Student: What is the target, and how does the starting minibinder sit on it? These are the sequences.

Target: MNIKAIEASQTWQIRHEVMWPDQPFEFVKLEEDNAGLHFGVFDREKLVSIVSCFIVNDEMQFRKLATLEDFQGKGIASKLLEYILKLAKEKDLKKVWCNARTNKKSFYEKFKMIDTNKTFTKSGQEFTIMEILL

Starting design: PPARYARFLTLEGLARPENRRRLRALIERQVLAEARAEGMPPAEARDLARRIGRNVVGSDDILRHYLAKGLPDPEALGRRLYRIFARHFWRDN

Tutor: The target is an N-acetyltransferase domain-containing protein. Every complex here is a computed model, and every outcome is a prediction rather than a measurement.

The binder's helix 2 forms salt bridges with target Glu31 and Glu32, while helix 3 lies along target Gln23, Pro24 and Glu26. Helix 4 sets His88 among target Trp20, Phe27, Val28 and Leu30. The binder's tail, residues 90 to 93, reaches target Arg63, Lys64, Asn99 and Phe120.

Student: What does F89I do to the binder?

Tutor: Phe89, in helix 4, rests against target Leu30. The variant scores below the start and cannot be placed reliably. Isoleucine may cover that surface less well than a broad ring.

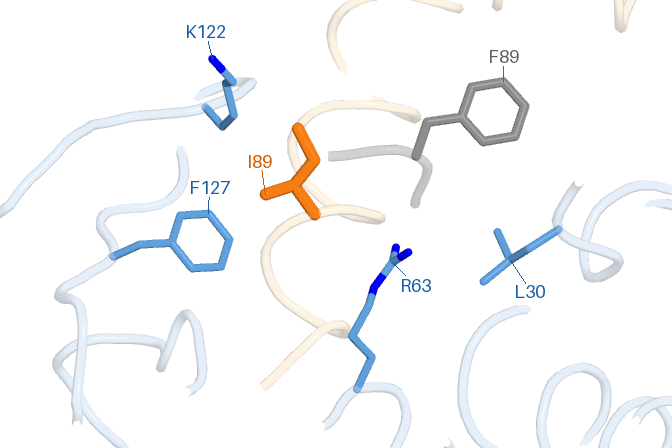
F89I overlaid on the earlier pose, with the old side chain gray, the new one orange, and target residues including Leu30 and Arg63 blue. Throughout, dashed lines are the polar contacts of just the one model drawn; the text counts only contacts that most of the models share.

Student: And R51L/R91E?

Tutor: Arg51 in helix 2 pairs with target Glu32, and the tail's Arg91 hydrogen-bonds to target Gln61 and Asn99. This variant is inferior to the start by the score, with an uncertain pose. Losing the salt bridge could matter, but the two effects cannot be separated.

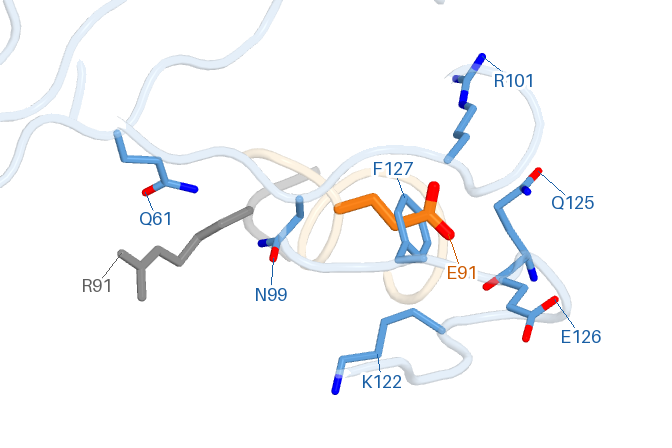
R91E overlaid on the earlier pose, near target Gln61, Asn99 and Arg101.

Student: What about R87D?

Tutor: Arg87, in helix 4, touches target Ser123 and lies near the positive target Arg101. The variant scores far above the start and becomes the best design so far. Asp87 hydrogen-bonds to target Trp20, and reversing the charge probably relieves repulsion from Arg101.

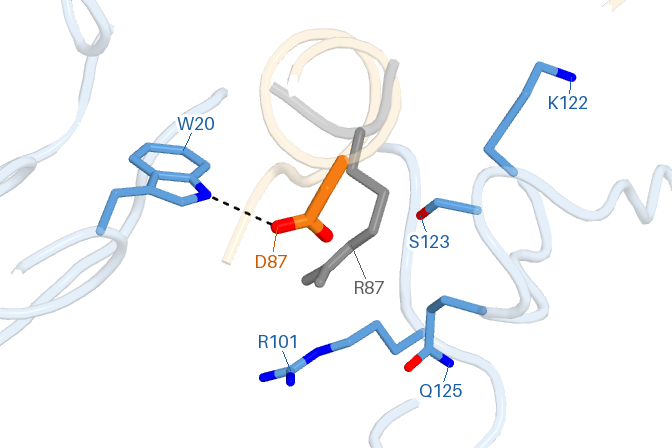
R87D beside target Trp20, Arg101 and Ser123.

Student: With Asp87 in place, how does R91M/N93Y fare?

Tutor: In the tail, Arg91 now sits near target Arg101 and bonds through its backbone to target Lys64, while Asn93 hydrogen-bonds to target Tyr108. The pair scores far below the best design so far. No dependable pose emerges, so the cause stays open.

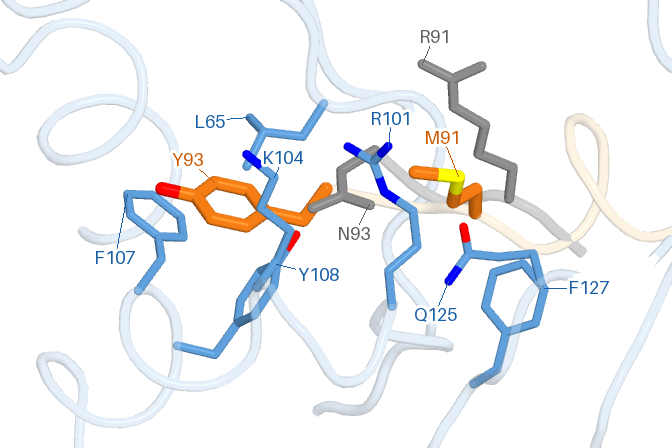
R91M/N93Y overlaid on the earlier pose, near target Arg101, Phe107 and Tyr108.

Student: And R83L/R91Q?

Tutor: This replaces Arg91 along with Arg83, which only grazes target Ser123 from helix 4. By the score it is greatly inferior, and its placement is unclear. Arg83's small contact casts suspicion on position 91, but neither substitution is tested alone.

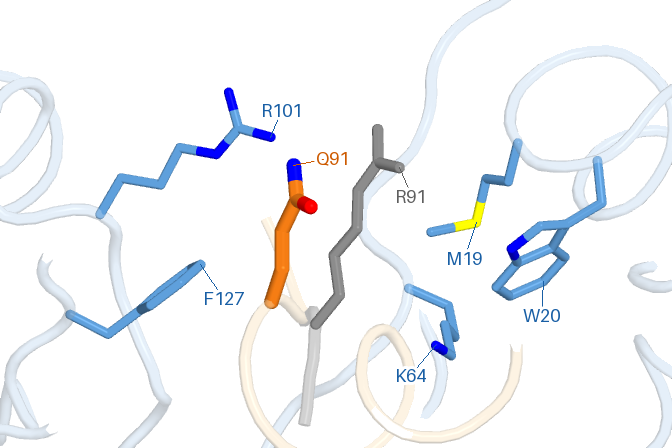
R91Q near target Trp20, Lys64 and Arg101.

Student: What happens with D61E?

Tutor: Asp61, in helix 3, hydrogen-bonds to the backbone of target Glu26, close to that residue's negative charge. The variant scores about level and is not kept. The longer glutamate also reaches target Pro24 and the Phe25 backbone, but the like charges remain close, perhaps limiting any benefit.

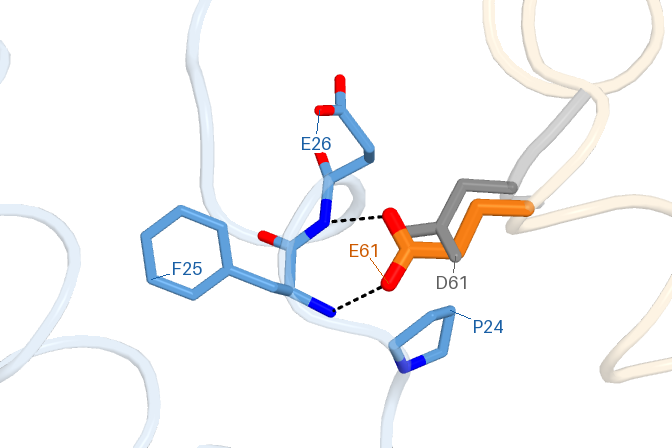
D61E beside target Pro24, Phe25 and Glu26.

Student: How about S59A/R91K?

Tutor: Ser59, in a binder loop, brushes target Glu26, and Arg91 has its backbone bond to target Lys64. The result falls far below the best design so far, without a trustworthy pose. Keeping a positive charge at 91 is not enough in this pairing.

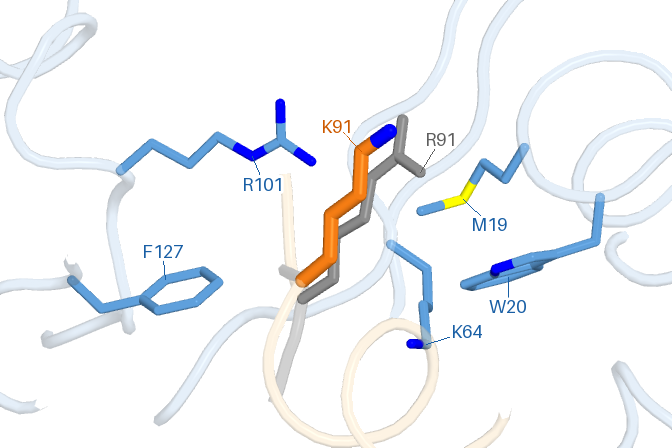
R91K near target Met19, Lys64 and Arg101.

Student: What does H65L do?

Tutor: His65, in helix 3, lies against target Gln23 and Pro24. Leucine is far inferior by the score, and the binder's position becomes uncertain. This partly polar loop may suit a flat, polar ring better than a branched hydrocarbon.

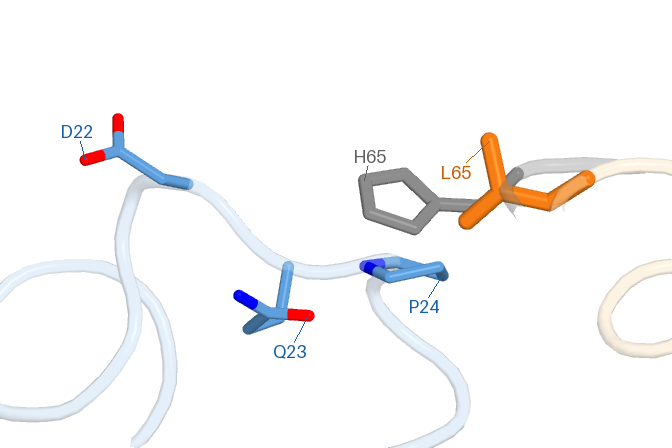
H65L beside target Asp22, Gln23 and Pro24.

Student: And F89S?

Tutor: Phe89 still touches target Leu30, and its backbone bonds to target Arg63. Serine scores far below it, with no reliable placement. Taken with the isoleucine result, this suggests that the site favors a large aromatic side chain.

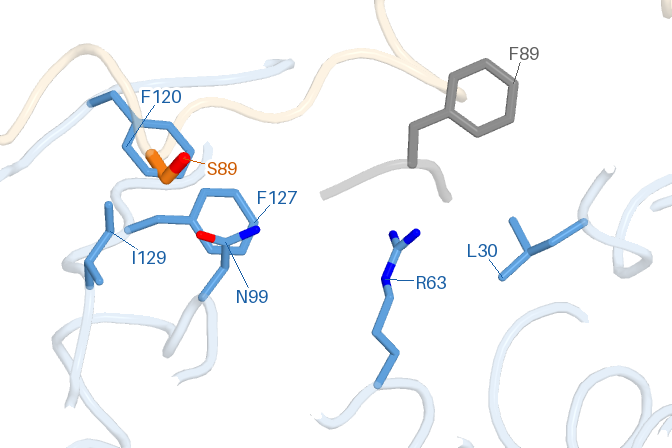
F89S overlaid on the earlier pose, near target Leu30, Arg63 and Phe120.

Student: What comes of H88F?

Tutor: Binder His88 nestles among target Trp20, Phe27, Val28 and Leu30 and hydrogen-bonds to the Phe27 backbone. The variant is greatly inferior by the score. Phenylalanine keeps those neighbors but cannot make that bond, so the pocket probably wants a polar group as well as a fitting ring. Binder Asp61 also loses contact with target Glu26.

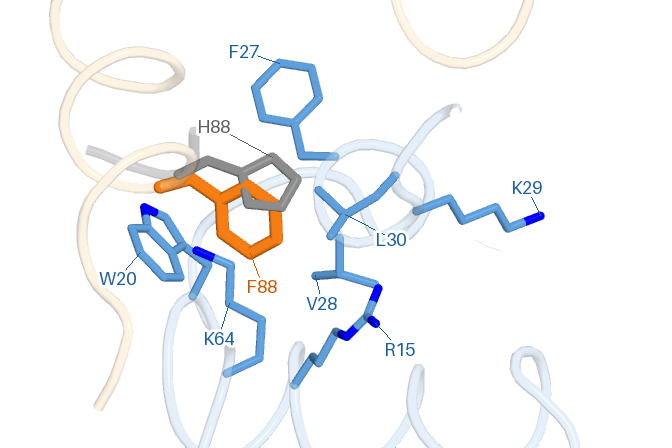
H88F among target Trp20, Phe27, Val28 and Leu30.

Student: How does I84Q/D92E compare?

Tutor: Ile84 in helix 4 touches target Gln23 and Phe27. The tail's Asp92 forms a salt bridge with target Arg63 and backbone bonds with target Lys64 and Leu65. The variant scores far below the best design so far, and its pose is too doubtful to explain why.

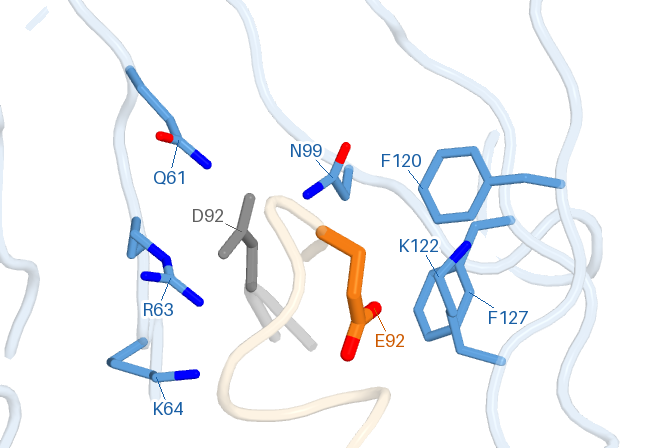
D92E overlaid on the earlier pose, near target Arg63, Lys64 and Asn99.

Student: And D61E/I84D?

Tutor: Binder Asp61 sits against target Glu26, and binder Ile84 against target Gln23 and Phe27. This pair scores far above the best design so far, so both substitutions join R87D. Glu61 reaches target Pro24 and the Phe25 backbone, while Asp84 hydrogen-bonds to Gln23 and still touches Phe27. Since D61E alone is neutral, Asp84's new bond is the likelier cause, possibly helped by Glu61.

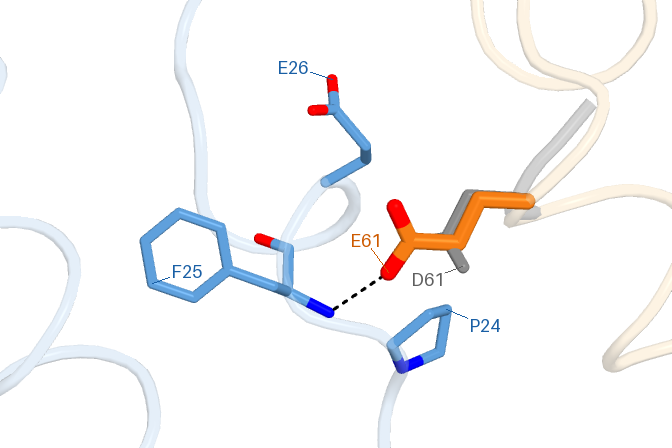
D61E against target Pro24, Phe25 and Glu26.

Student: From there, what does R91G/D92N do?

Tutor: In the tail, Arg91 contacts target Met19 and Lys64 near target Arg101, and Asp92 pairs with target Arg63 and Lys64. The score is essentially unchanged, and the variant is set aside. Gly91 makes backbone bonds to target Gln61 and Asn99, and Asn92 meets target Phe127. A more flexible tail may rearrange to offset the lost salt bridges.

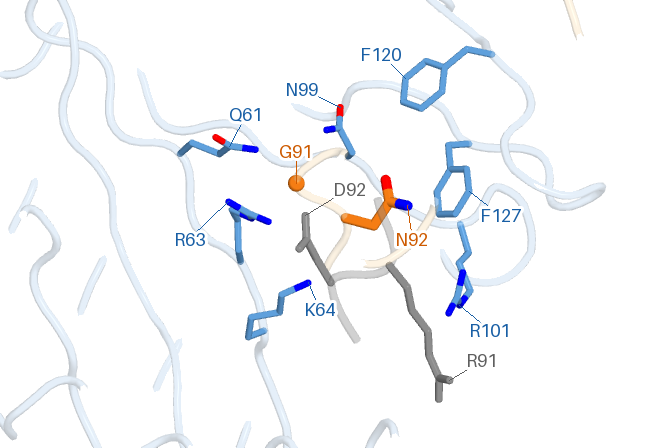
R91G/D92N near target Gln61, Arg63, Asn99 and Phe127.

Student: What about E38L/N93W?

Tutor: Glu38, in helix 1, touches target Lys122 and bonds to the target's Ser123 backbone; binder Asn93 bonds to target Tyr108. The variant scores below the best design so far. Leu38 has no lasting contact, while Trp93 lies against target Leu65, Lys104 and Phe107. That packing may not repay the lost hydrogen bonds, including one from binder Tyr66 to target Gln23.

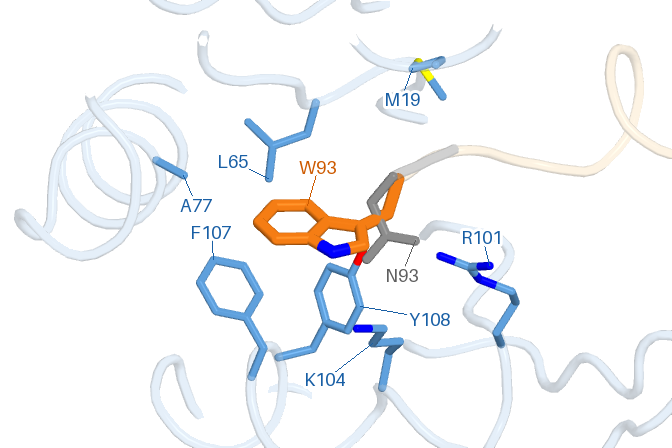
N93W near target Leu65, Lys104, Phe107 and Tyr108.

Student: And N55Y?

Tutor: Asn55, in helix 2, hydrogen-bonds to target Glu31. By the score, tyrosine is far inferior. It leans on target Phe27 instead, and binder Glu61 loses its hold on target Pro24 through Glu26, suggesting that the bulky ring disturbs the neighboring helix.

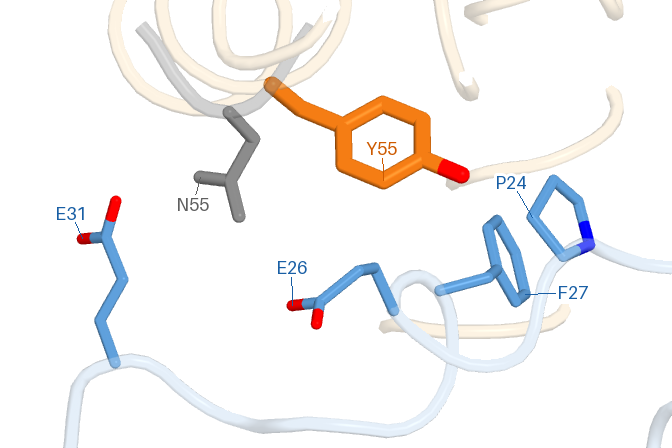
N55Y near target Glu26, Phe27 and Glu31.

Student: How does E38D/N93D fare?

Tutor: Again, binder Glu38 contacts target Lys122 and Ser123, and binder Asn93 bonds to target Tyr108. This variant is superior by the score, and both substitutions carry forward. Asp38 makes no persistent contact, but Asp93 forms a salt bridge with target Arg101, touches target Phe127 and shares a backbone bond with target Lys64. The new charge pair is a plausible reason, though nothing isolates it.

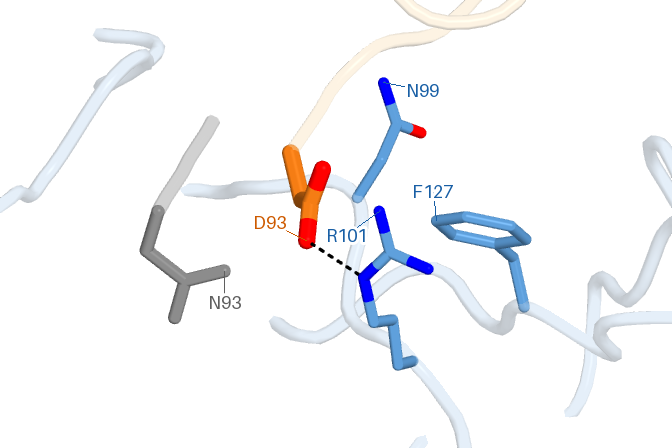
N93D near target Asn99, Arg101 and Phe127, with the old binder overlaid on the new pose.

Student: What happens with F85E/H88K?

Tutor: Both lie in helix 4, Phe85 against target Phe27 and His88 in the adjoining pocket. The variant scores far below the best design so far. Glu85 still touches Phe27, and Lys88 keeps the bond to its backbone but loses target Val28. Putting charges against this nonpolar patch is probably costly, though either substitution could dominate.

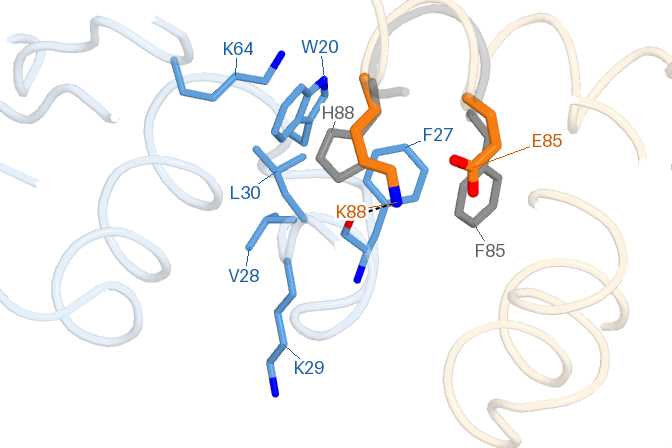
F85E/H88K beside target Trp20, Phe27, Val28 and Leu30.

Student: And F85L/W90Y?

Tutor: Binder Phe85 rests on target Phe27, and the tail's Trp90 on target Phe120 and Lys122. The pair is greatly inferior by the score and yields no convincing pose. The smaller side chains may cover these surfaces less well.

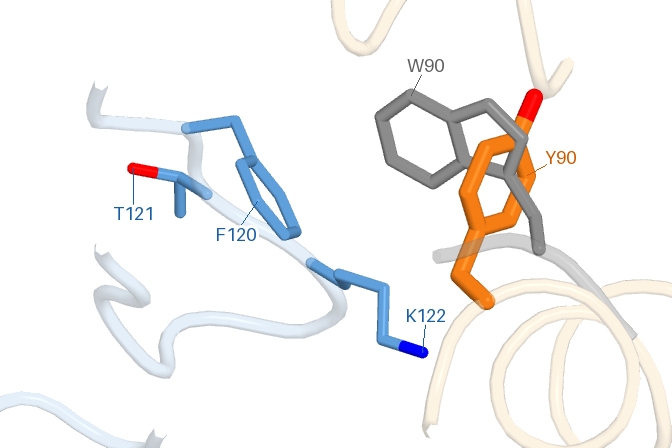
W90Y overlaid on the earlier pose, near target Phe120, Thr121 and Lys122.

Student: Which design ranks highest overall?

Tutor: The one carrying E38D/D61E/I84D/R87D/N93D. It scores far above the start, and its interface is predicted with confidence.

Its sequence is: PPARYARFLTLEGLARPENRRRLRALIERQVLAEARADGMPPAEARDLARRIGRNVVGSDEILRHYLAKGLPDPEALGRRLYRDFADHFWRDD

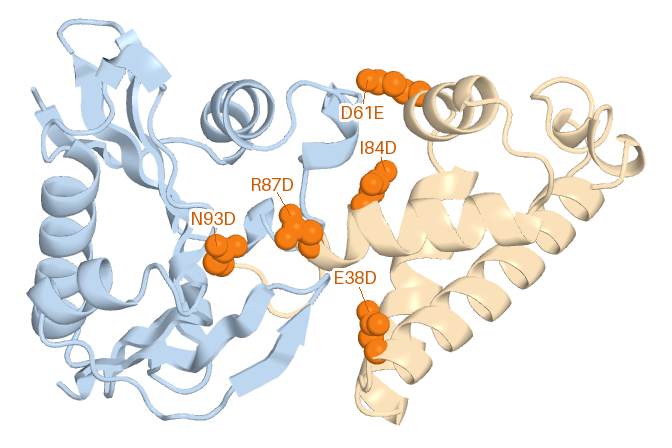
The final complex, with the target pale blue, the binder pale orange and the side chains changed from the start as orange spheres.

Student: So what does this target want from a binder?

Tutor: The predictions favor an aromatic center surrounded by matched polar groups. On the binder, that means His88 in the pocket by target Trp20 and Phe27, Phe85 on target Phe27, Phe89 on target Leu30, Trp90 on target Phe120 and His65 on target Pro24. Support for positions 85 and 90 comes only from paired substitutions.

Around that center, they favor aspartates at 87 and 93 facing target Arg101, and at 84 bonding to target Gln23, with the clearest evidence at 87. Binder Arg51, Arg54 and Asn55 complement target Glu31 and Glu32, and position 61 accepts either acid.

They disfavor arginine at 87, a bulky ring at 55, and nonpolar replacements for either histidine. Treat binder positions 91 and 92 cautiously: among the variants that change them, only R91G/D92N holds level.